Student: The target is a nucleotidyltransferase family protein from Mucilaginibacter: MLHPIIQAQLPIIVRLFETHNVKRAYAFGSVINDNFNDSSDIDLLVDFDDTVNTLDRGRIWWDLHDELRSLFNREVDLLINGSLKNPYLRADIDEKKQLIYAA

The starting binder is a nanobody, numbered sequentially along its chain: QVQLVESGGGLVQSGDSLRLSCTASGRAIRLLTIGWYRQAPGKRRELVADINPGGSIQYADSVKGRFTISRDNTKDTVYLQMNSLKPEDTAVYYCNAFDDWYGQFYWGKGTQVTVSS

Computed backbone of the complex, before any changes:
């Protein structure tokens, strides 16, 4: 279940994903398992649209990350799905993640 | 967690040279795509140069032939040698790293470079 902190902000989050070339986004970690508290980070996994090249990806990630931190007033772990090479972390996230946005 | 600390910024005259350094901690730089972005007043951030774990380098067209990126894996440090500086190079320069093991970017706090005419 998606934690209320995400649900309450969902219209804004969707607009941020739309304006930052995000194709898909998932939540994982404490925001989907009811362990979320005042010290928790927001854990997100994103796929950027295929038209985002390597020259633009870092800038777009940085702009999106800043907006998300401002929105939630806390740290955001913003991971890029297609570039995550750690197989144990990927398997754990893939088992538990929840889709929150698809373009 | 990767931490990046820039140094070497300052005020110089047009035509001068300047060398920026960025030291990484929390991860060996040989495992990172590491380099530099800059942001001039009123402009968006742009890639200046980076070097990937395999040693491949890319440069922005605006700095090719004038800037050289290099790294010292034993000191976990990346350098940007900036020659023939122009007023248009005035910006905050940010060290940037991408760690594909975790799929995540990291940024330094930046160092100011100001080139007077």
């Amino acid at each position: 279940m998606l934690h209320p902190i995400i649900q309450a902000q969902l219209p804004i989050i969707v607009r941020l994903f739309e304006t930052h070339n995000v194709k898909r986004a998932y939540a994982f970690g404490s925001v989907i398992n009811d362990n979320f508290n005042d010290s928790s980070d927001i854990d997100l996994l994103v796929d950027f649209d295929d038209t985002v090249n390597t020259l633009d990806r870092g800038r777009i990630w940085w702009d999106l990350h800043d907006e998300l931190r401002s929105l939630f007033n806390r740290e955001v772990d913003l991971l890029i799905n297609g570039s995550l090479k750690n197989p144990y972390l990927r398997a754990d996230i893939d088992e538990k993640k929840q889709l929150i946005y698809a373009a | 967690q990767v931490q990046l600390v820039e140094s070497g910024g300052g005020l110089v005259q047009s035509g001068d040279s300047l060398r920026l350094s960025c030291t990484a901690s929390g991860r060996a730089i040989r495992l990172l795509t590491i380099g530099w972005y800059r942001q001039a007043p009123g402009k968006r951030r742009e890639l200046v140069a980076d070097i990937n774990p395999g040693g491949s380098i890319q440069y922005a067209d605006s700095v090719k032939g004038r800037f050289t990126i290099s790294r010292d894996n034993t000191k976990d440090t990346v350098y940007l040698q900036m020659n023939s500086l122009k007023p248009e190079d005035t910006a905050v320069y940010y060290c940037n790293a991408f760690d594909d093991w975790y799929g995540q970017f990291y940024w330094g706090k930046g160092t100011q470079v100001t080139v007077s005419s």

Tutor: All structures and binding changes here are computed predictions, not laboratory measurements.

Student: With F98Q, is predicted binding tightened or loosened?

Tutor: Loosened, by the look of it, so the starting design remains the incumbent. Phe98, in the binder's CDR3, rests against the target's Arg57, Ile80 and Ser83. Glutamine only grazes Arg57 and Ser83, probably because it lacks the broad nonpolar ring. The binder also loses a salt bridge from its Asp100 to target Lys85 and a backbone hydrogen bond from its Gly103 to target Ile80.

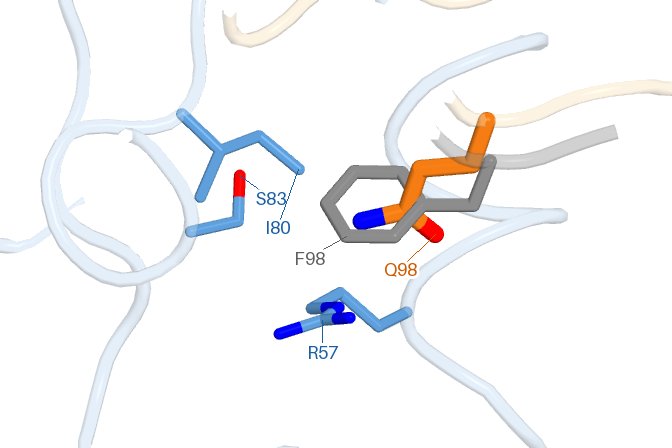
F98Q beside target Arg57, Ile80 and Ser83, with the old side chain gray, the new one orange and target residues blue. Each close-up shows one of several predicted models, with close polar atoms joined by dashes; a bond that most other predictions lack is treated as absent in the text.

Student: Is the W101L variant predicted to be the better binder?

Tutor: No, predicted worse. CDR3's Trp101 lies along a target loop, covering Lys85, Asn86 and the adjoining Pro87. Leucine keeps the backbone hydrogen bond to Asn86 but touches neither neighbor. Binder Tyr102 picks up target Leu89, which apparently cannot make up for the large ring.

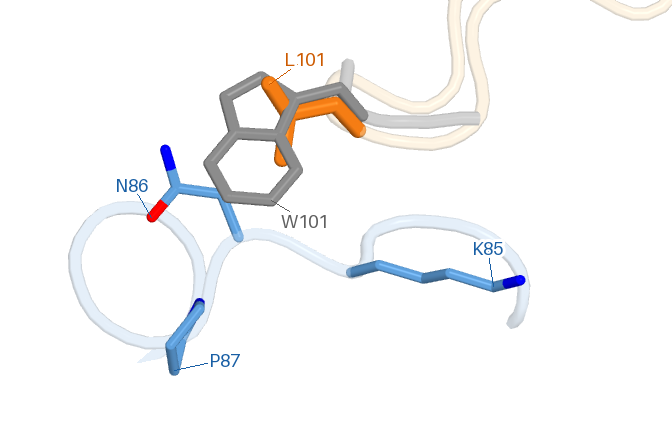
W101L with target Lys85, Asn86 and Pro87.

Student: What is the expected effect of D100G?

Tutor: It is expected to diminish binding. Asp100, also in CDR3, meets target Lys85 through a backbone hydrogen bond, packing and a salt bridge. Glycine keeps only the backbone bond, and binder Phe98 loses touch with target Arg57. Having no side chain may both remove useful packing and leave the loop too flexible.

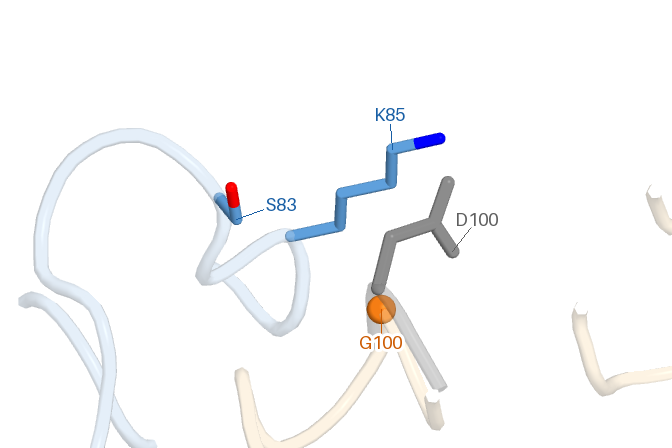
D100G with target Ser83 and Lys85.

Student: Is Q58T an upgrade over the incumbent?

Tutor: No, it is predicted to be a sideways move, and is not kept. The binder's Gln58, in CDR2, only brushes the target's loop residues Thr54 and Leu55, and threonine brushes just Leu55, so there seems little to lose. A new backbone hydrogen bond from binder Trp101 to target Lys85 brings no evident benefit.

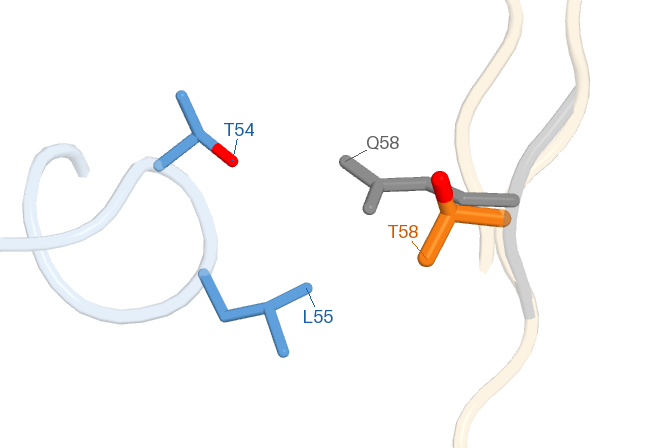
Q58T with target Thr54 and Leu55.

Student: Would the nanobody bind better or worse after G103A?

Tutor: Better, in the prediction, and this becomes the incumbent. CDR3's Gly103 offers a backbone hydrogen bond to Ile80, on a target strand. Alanine keeps that bond and nestles against the target's Ile80, Ser83 and Leu84. Its methyl group probably fills a small hollow and may steady the loop. Binder Gln58 also settles onto target Leu55.

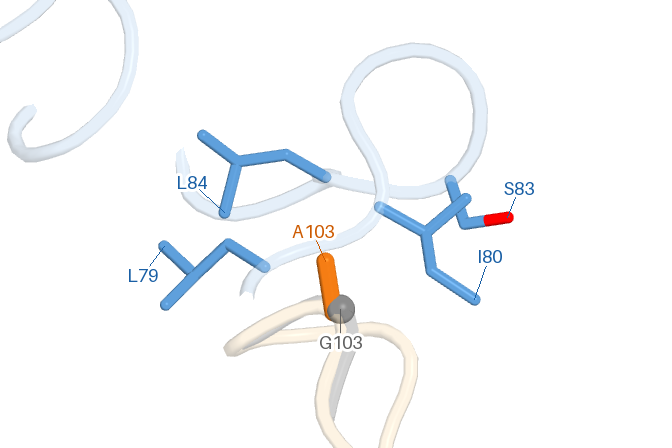
G103A with target Leu79, Ile80, Ser83 and Leu84.

Student: Following F98Q, now with Ala103 in place, how does the binder compare with the incumbent?

Tutor: It is predicted to bind far worse. Where phenylalanine covers target Arg57, Ile80 and Ser83, glutamine just skims Arg57. Binder Ala103 also stops packing against Ile80, which suggests that the ring helps seat its neighbor.

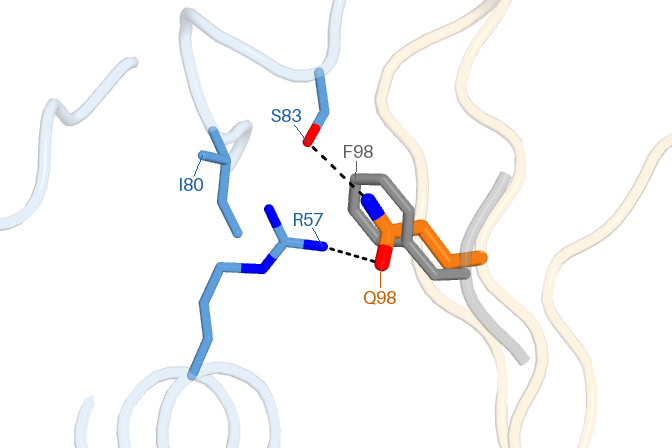
F98Q in the Ala103 design, with target Arg57, Ile80 and Ser83.

Student: Does F105Y tighten or loosen binding?

Tutor: It tightens it, going by the model, and joins Ala103 in the incumbent. CDR3's Phe105 sits against Gly58 and Trp61 of a target helix, and against target Ile80. Tyrosine keeps all that, adds packing on Arg57, and forms hydrogen bonds to Arg57 and the backbone of Gly58. The ring appears to suit the nonpolar surface while the hydroxyl finds polar partners at its edge.

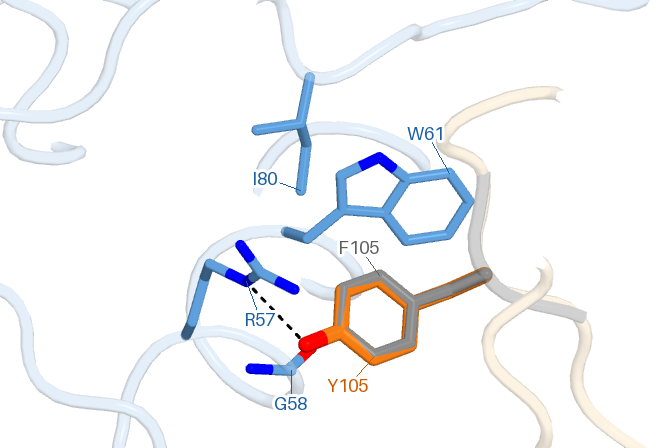
F105Y with target Arg57, Gly58, Trp61 and Ile80.

Student: Is Y105L predicted to make a better binder?

Tutor: No, predicted far worse. Leucine still touches target Trp61 and Ile80, but gives up Arg57 and Gly58, hydrogen bonds included. The binder's Phe98 and Ala103 both come away from Ile80 too. Hydrophobicity alone seems insufficient without tyrosine's reach and flat shape.

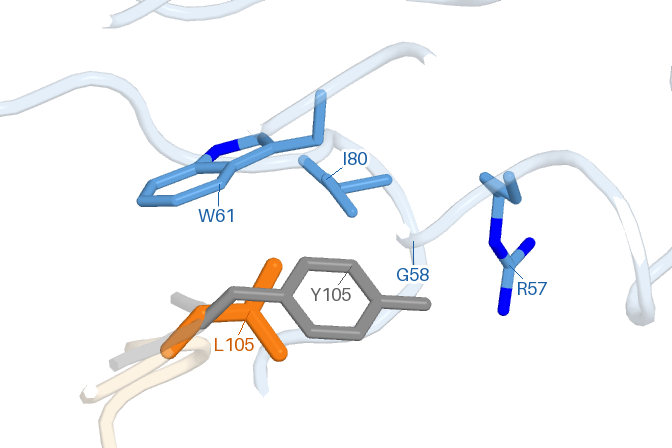
Y105L with target Arg57, Gly58, Trp61 and Ile80.

Student: What effect should I expect from Q58M?

Tutor: No appreciable effect on binding is expected, so glutamine stays. Binder Gln58 leans on target Leu55, and methionine does the same. A greasier side chain might seem a better match for leucine, but this contact is probably too peripheral to matter.

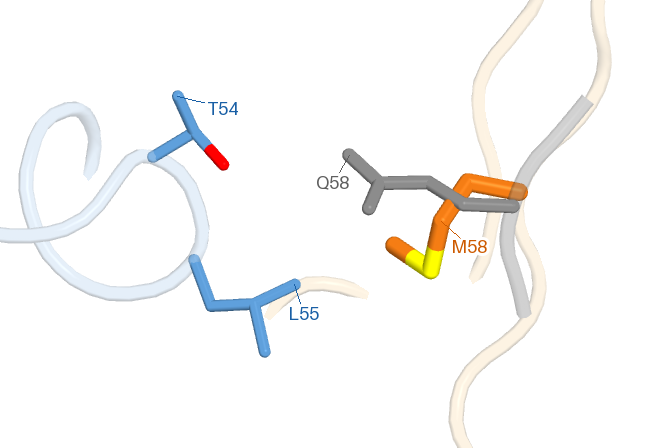
Q58M with target Thr54 and Leu55.

Student: Is Y105R an upgrade?

Tutor: No, it is a large predicted downgrade. The model cannot place this variant on the target with confidence, so there are no new contacts to interpret. Plausibly, a positive charge is unwelcome beside target Arg57, and a flexible chain replaces the ring poorly against Trp61 and Ile80.

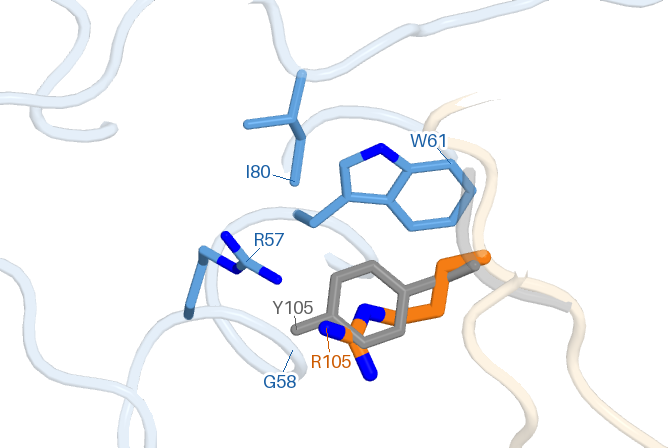
Y105R laid onto the earlier design's pose, with target Arg57, Gly58, Trp61 and Ile80.

Student: Would binding be better or worse after F98E?

Tutor: Much worse, according to the prediction. Glutamate forms a salt bridge with target Arg57 but surrenders the ring's packing on Arg57, Ile80 and Ser83. Binder Ala103 shifts from target Ile80 to Leu79, and binder Tyr105 loses its bond to the target's Gly58 backbone. An attractive charge pair apparently cannot repay that disruption.

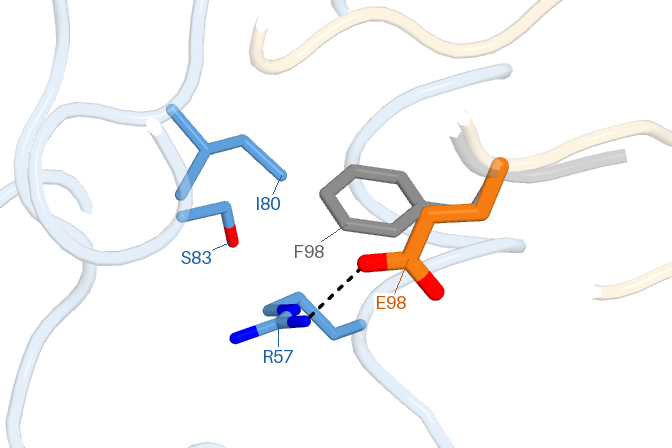
F98E with target Arg57, Ile80 and Ser83.

Student: Following D100N, how does the design compare with the incumbent?

Tutor: It is predicted to bind comparably, so aspartate stays. In the incumbent, binder Asp100 no longer shows a salt bridge to target Lys85, only packing and the backbone hydrogen bond. Asparagine preserves both, which suggests the negative charge is dispensable.

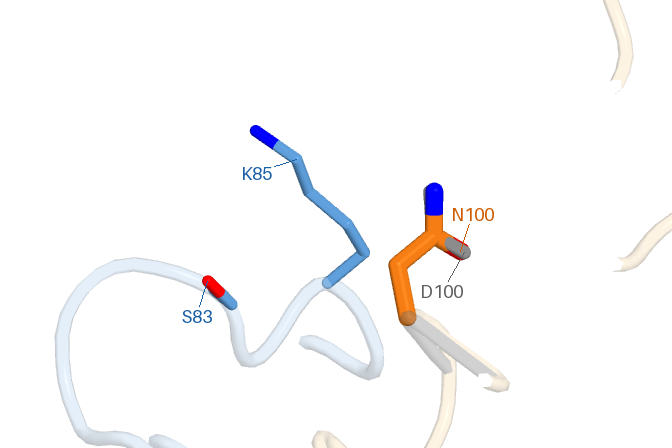
D100N with target Ser83 and Lys85.

Student: With A103I, is binding tightened or loosened?

Tutor: Greatly loosened, the prediction suggests, and no reliable bound arrangement emerges. Binder Ala103 fits against target Ile80, Ser83 and Leu84 while its backbone bonds to Ile80. I infer that branched isoleucine needs more room than the hollow offers, though no contacts are available to confirm it.

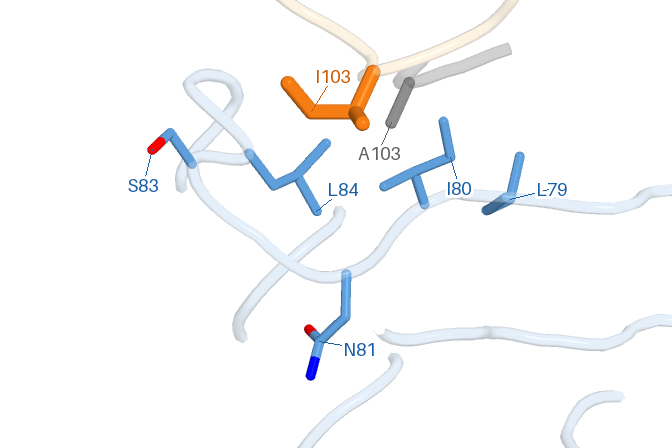
A103I with target Leu79, Ile80, Asn81, Ser83 and Leu84.

Student: Is the D100W variant predicted to be the better binder?

Tutor: No, predicted comparable, and it is not carried forward. Tryptophan keeps the packing and backbone bond with target Lys85 and also reaches Ser83. Binder Tyr102 gains target Leu89, and binder Gln104 bonds to the backbone of target Leu78. The contacts do not explain why these additions bring no gain, but the position evidently tolerates very different side chains.

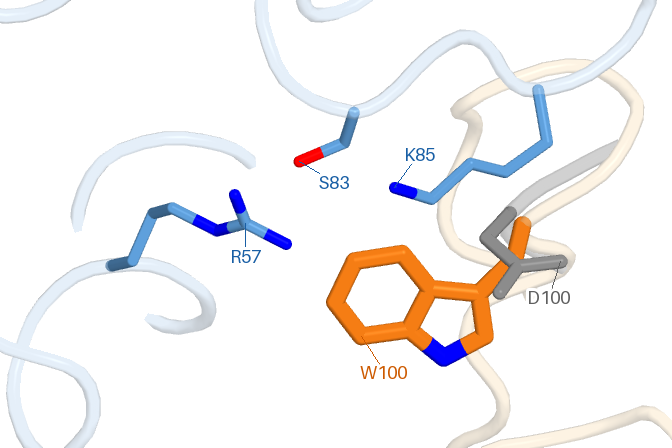
D100W with target Arg57, Ser83 and Lys85.

Student: What is A103W expected to do?

Tutor: It is expected to diminish binding sharply. As with isoleucine, the model finds no convincing placement. The space that alanine occupies among target Ile80, Ser83 and Leu84 is presumably much too small for a double ring.

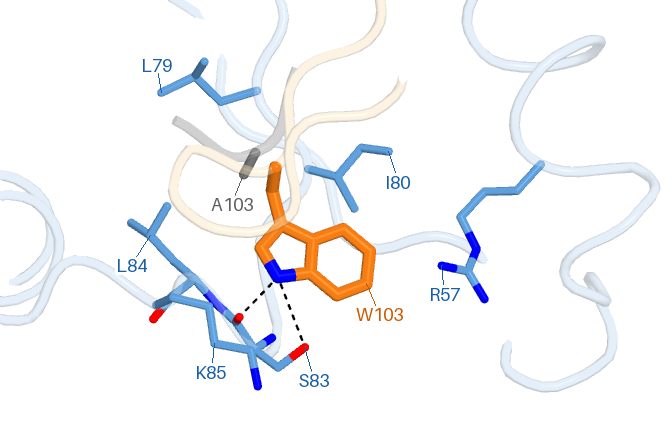
A103W with target Arg57, Leu79, Ile80, Ser83, Leu84 and Lys85.

Student: Is F98A an upgrade over the incumbent?

Tutor: No, a steep downgrade is predicted. Alanine makes no lasting contact where the ring covered target Arg57, Ile80 and Ser83. Binder Tyr105 loses both hydrogen bonds, and binder Ala103 trades target Ile80 for Leu79. Despite a new contact between framework Tyr37 and target Trp62, removing the ring seems to unsettle the whole cluster.

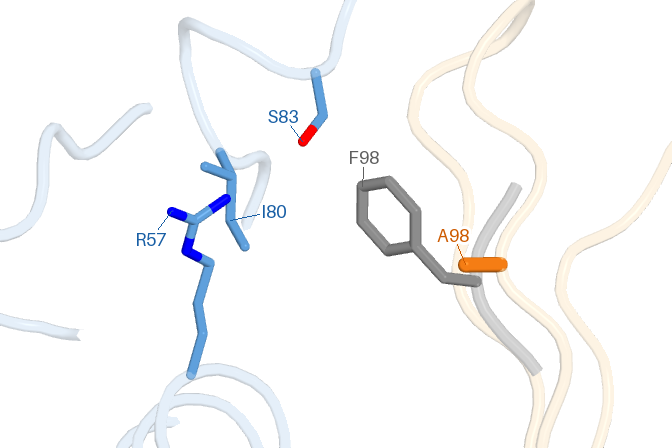
F98A with target Arg57, Ile80 and Ser83.

Student: Would the nanobody bind better or worse after Y105W?

Tutor: Far worse, as modelled. Tryptophan retains packing on target Gly58, Trp61 and Ile80 but loses Arg57 and both hydrogen bonds, while binder Ala103 gains target Leu79. Phenylalanine has much the same contacts yet trails tyrosine by less, so contacts alone do not explain the size of the drop. The larger ring may fit awkwardly.

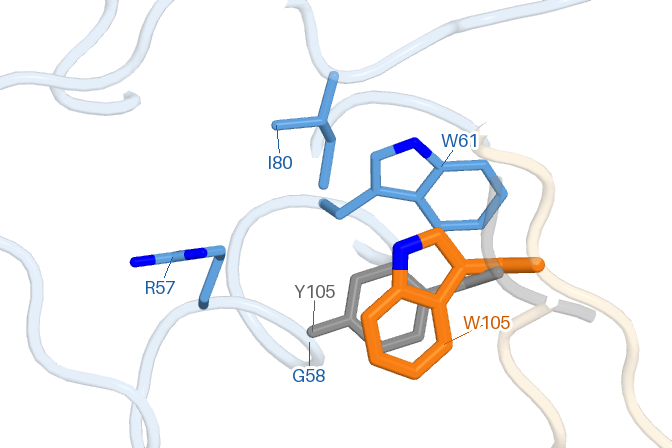
Y105W with target Arg57, Gly58, Trp61 and Ile80.

Student: Following F98H, how does the binder compare?

Tutor: Its predicted binding is far below the incumbent's. Histidine hardly reaches target Arg57 and Ser83 and misses Ile80, and binder Tyr105 loses its bond to the target's Gly58 backbone. A smaller, more polar ring seems unable to supply phenylalanine's packing.

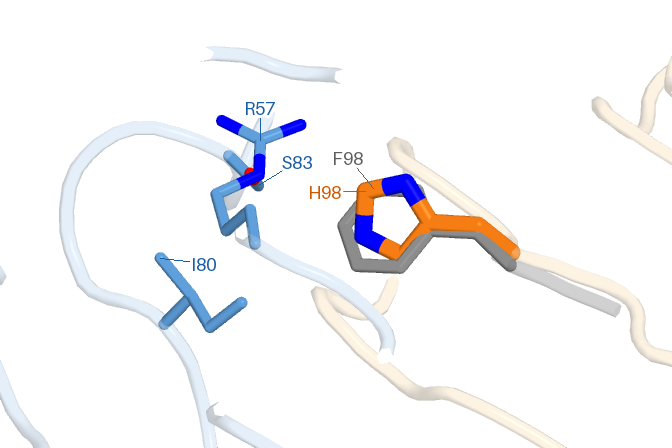
F98H with target Arg57, Ile80 and Ser83.

Student: Which design is best overall?

Tutor: G103A/F105Y, which has a confidently modelled interface and is predicted to bind far better than the starting design: QVQLVESGGGLVQSGDSLRLSCTASGRAIRLLTIGWYRQAPGKRRELVADINPGGSIQYADSVKGRFTISRDNTKDTVYLQMNSLKPEDTAVYYCNAFDDWYAQYYWGKGTQVTVSS

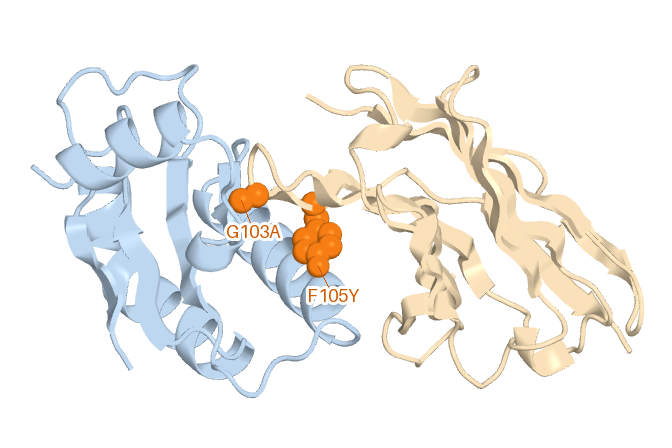
The whole final complex, with the target pale blue, the binder pale orange and the side chains changed by G103A/F105Y as orange spheres.

Student: What does this target want from a binder?

Tutor: The predictions favor a closely fitted CDR3 cluster around target Ile80. That means phenylalanine at binder position 98 to cover Arg57, Ile80 and Ser83, alanine at 103 for the small hollow by Leu84, and tyrosine at 105 to pack on Trp61 while bonding to Arg57 and Gly58. At 101, tryptophan is favored over leucine for spanning target Lys85 to Pro87. Binder position 100 accepts aspartate, asparagine or tryptophan, and binder position 58 is indifferent among the residues tried.

The framework also meets the target helix: Tyr37 lies on Gly58 and Arg59, Tyr94 and Trp107 on Trp62, and Arg45 pairs with Asp63 and Asp66. No step tests those positions, or the like charges of binder Arg44 and target Arg59.

The predictions disfavor small or polar replacements at 98, even one that makes a salt bridge, along with glycine at 100, bulk at 103, and leucine, arginine or tryptophan at 105. Both favored replacements keep the existing contacts and add just one small group.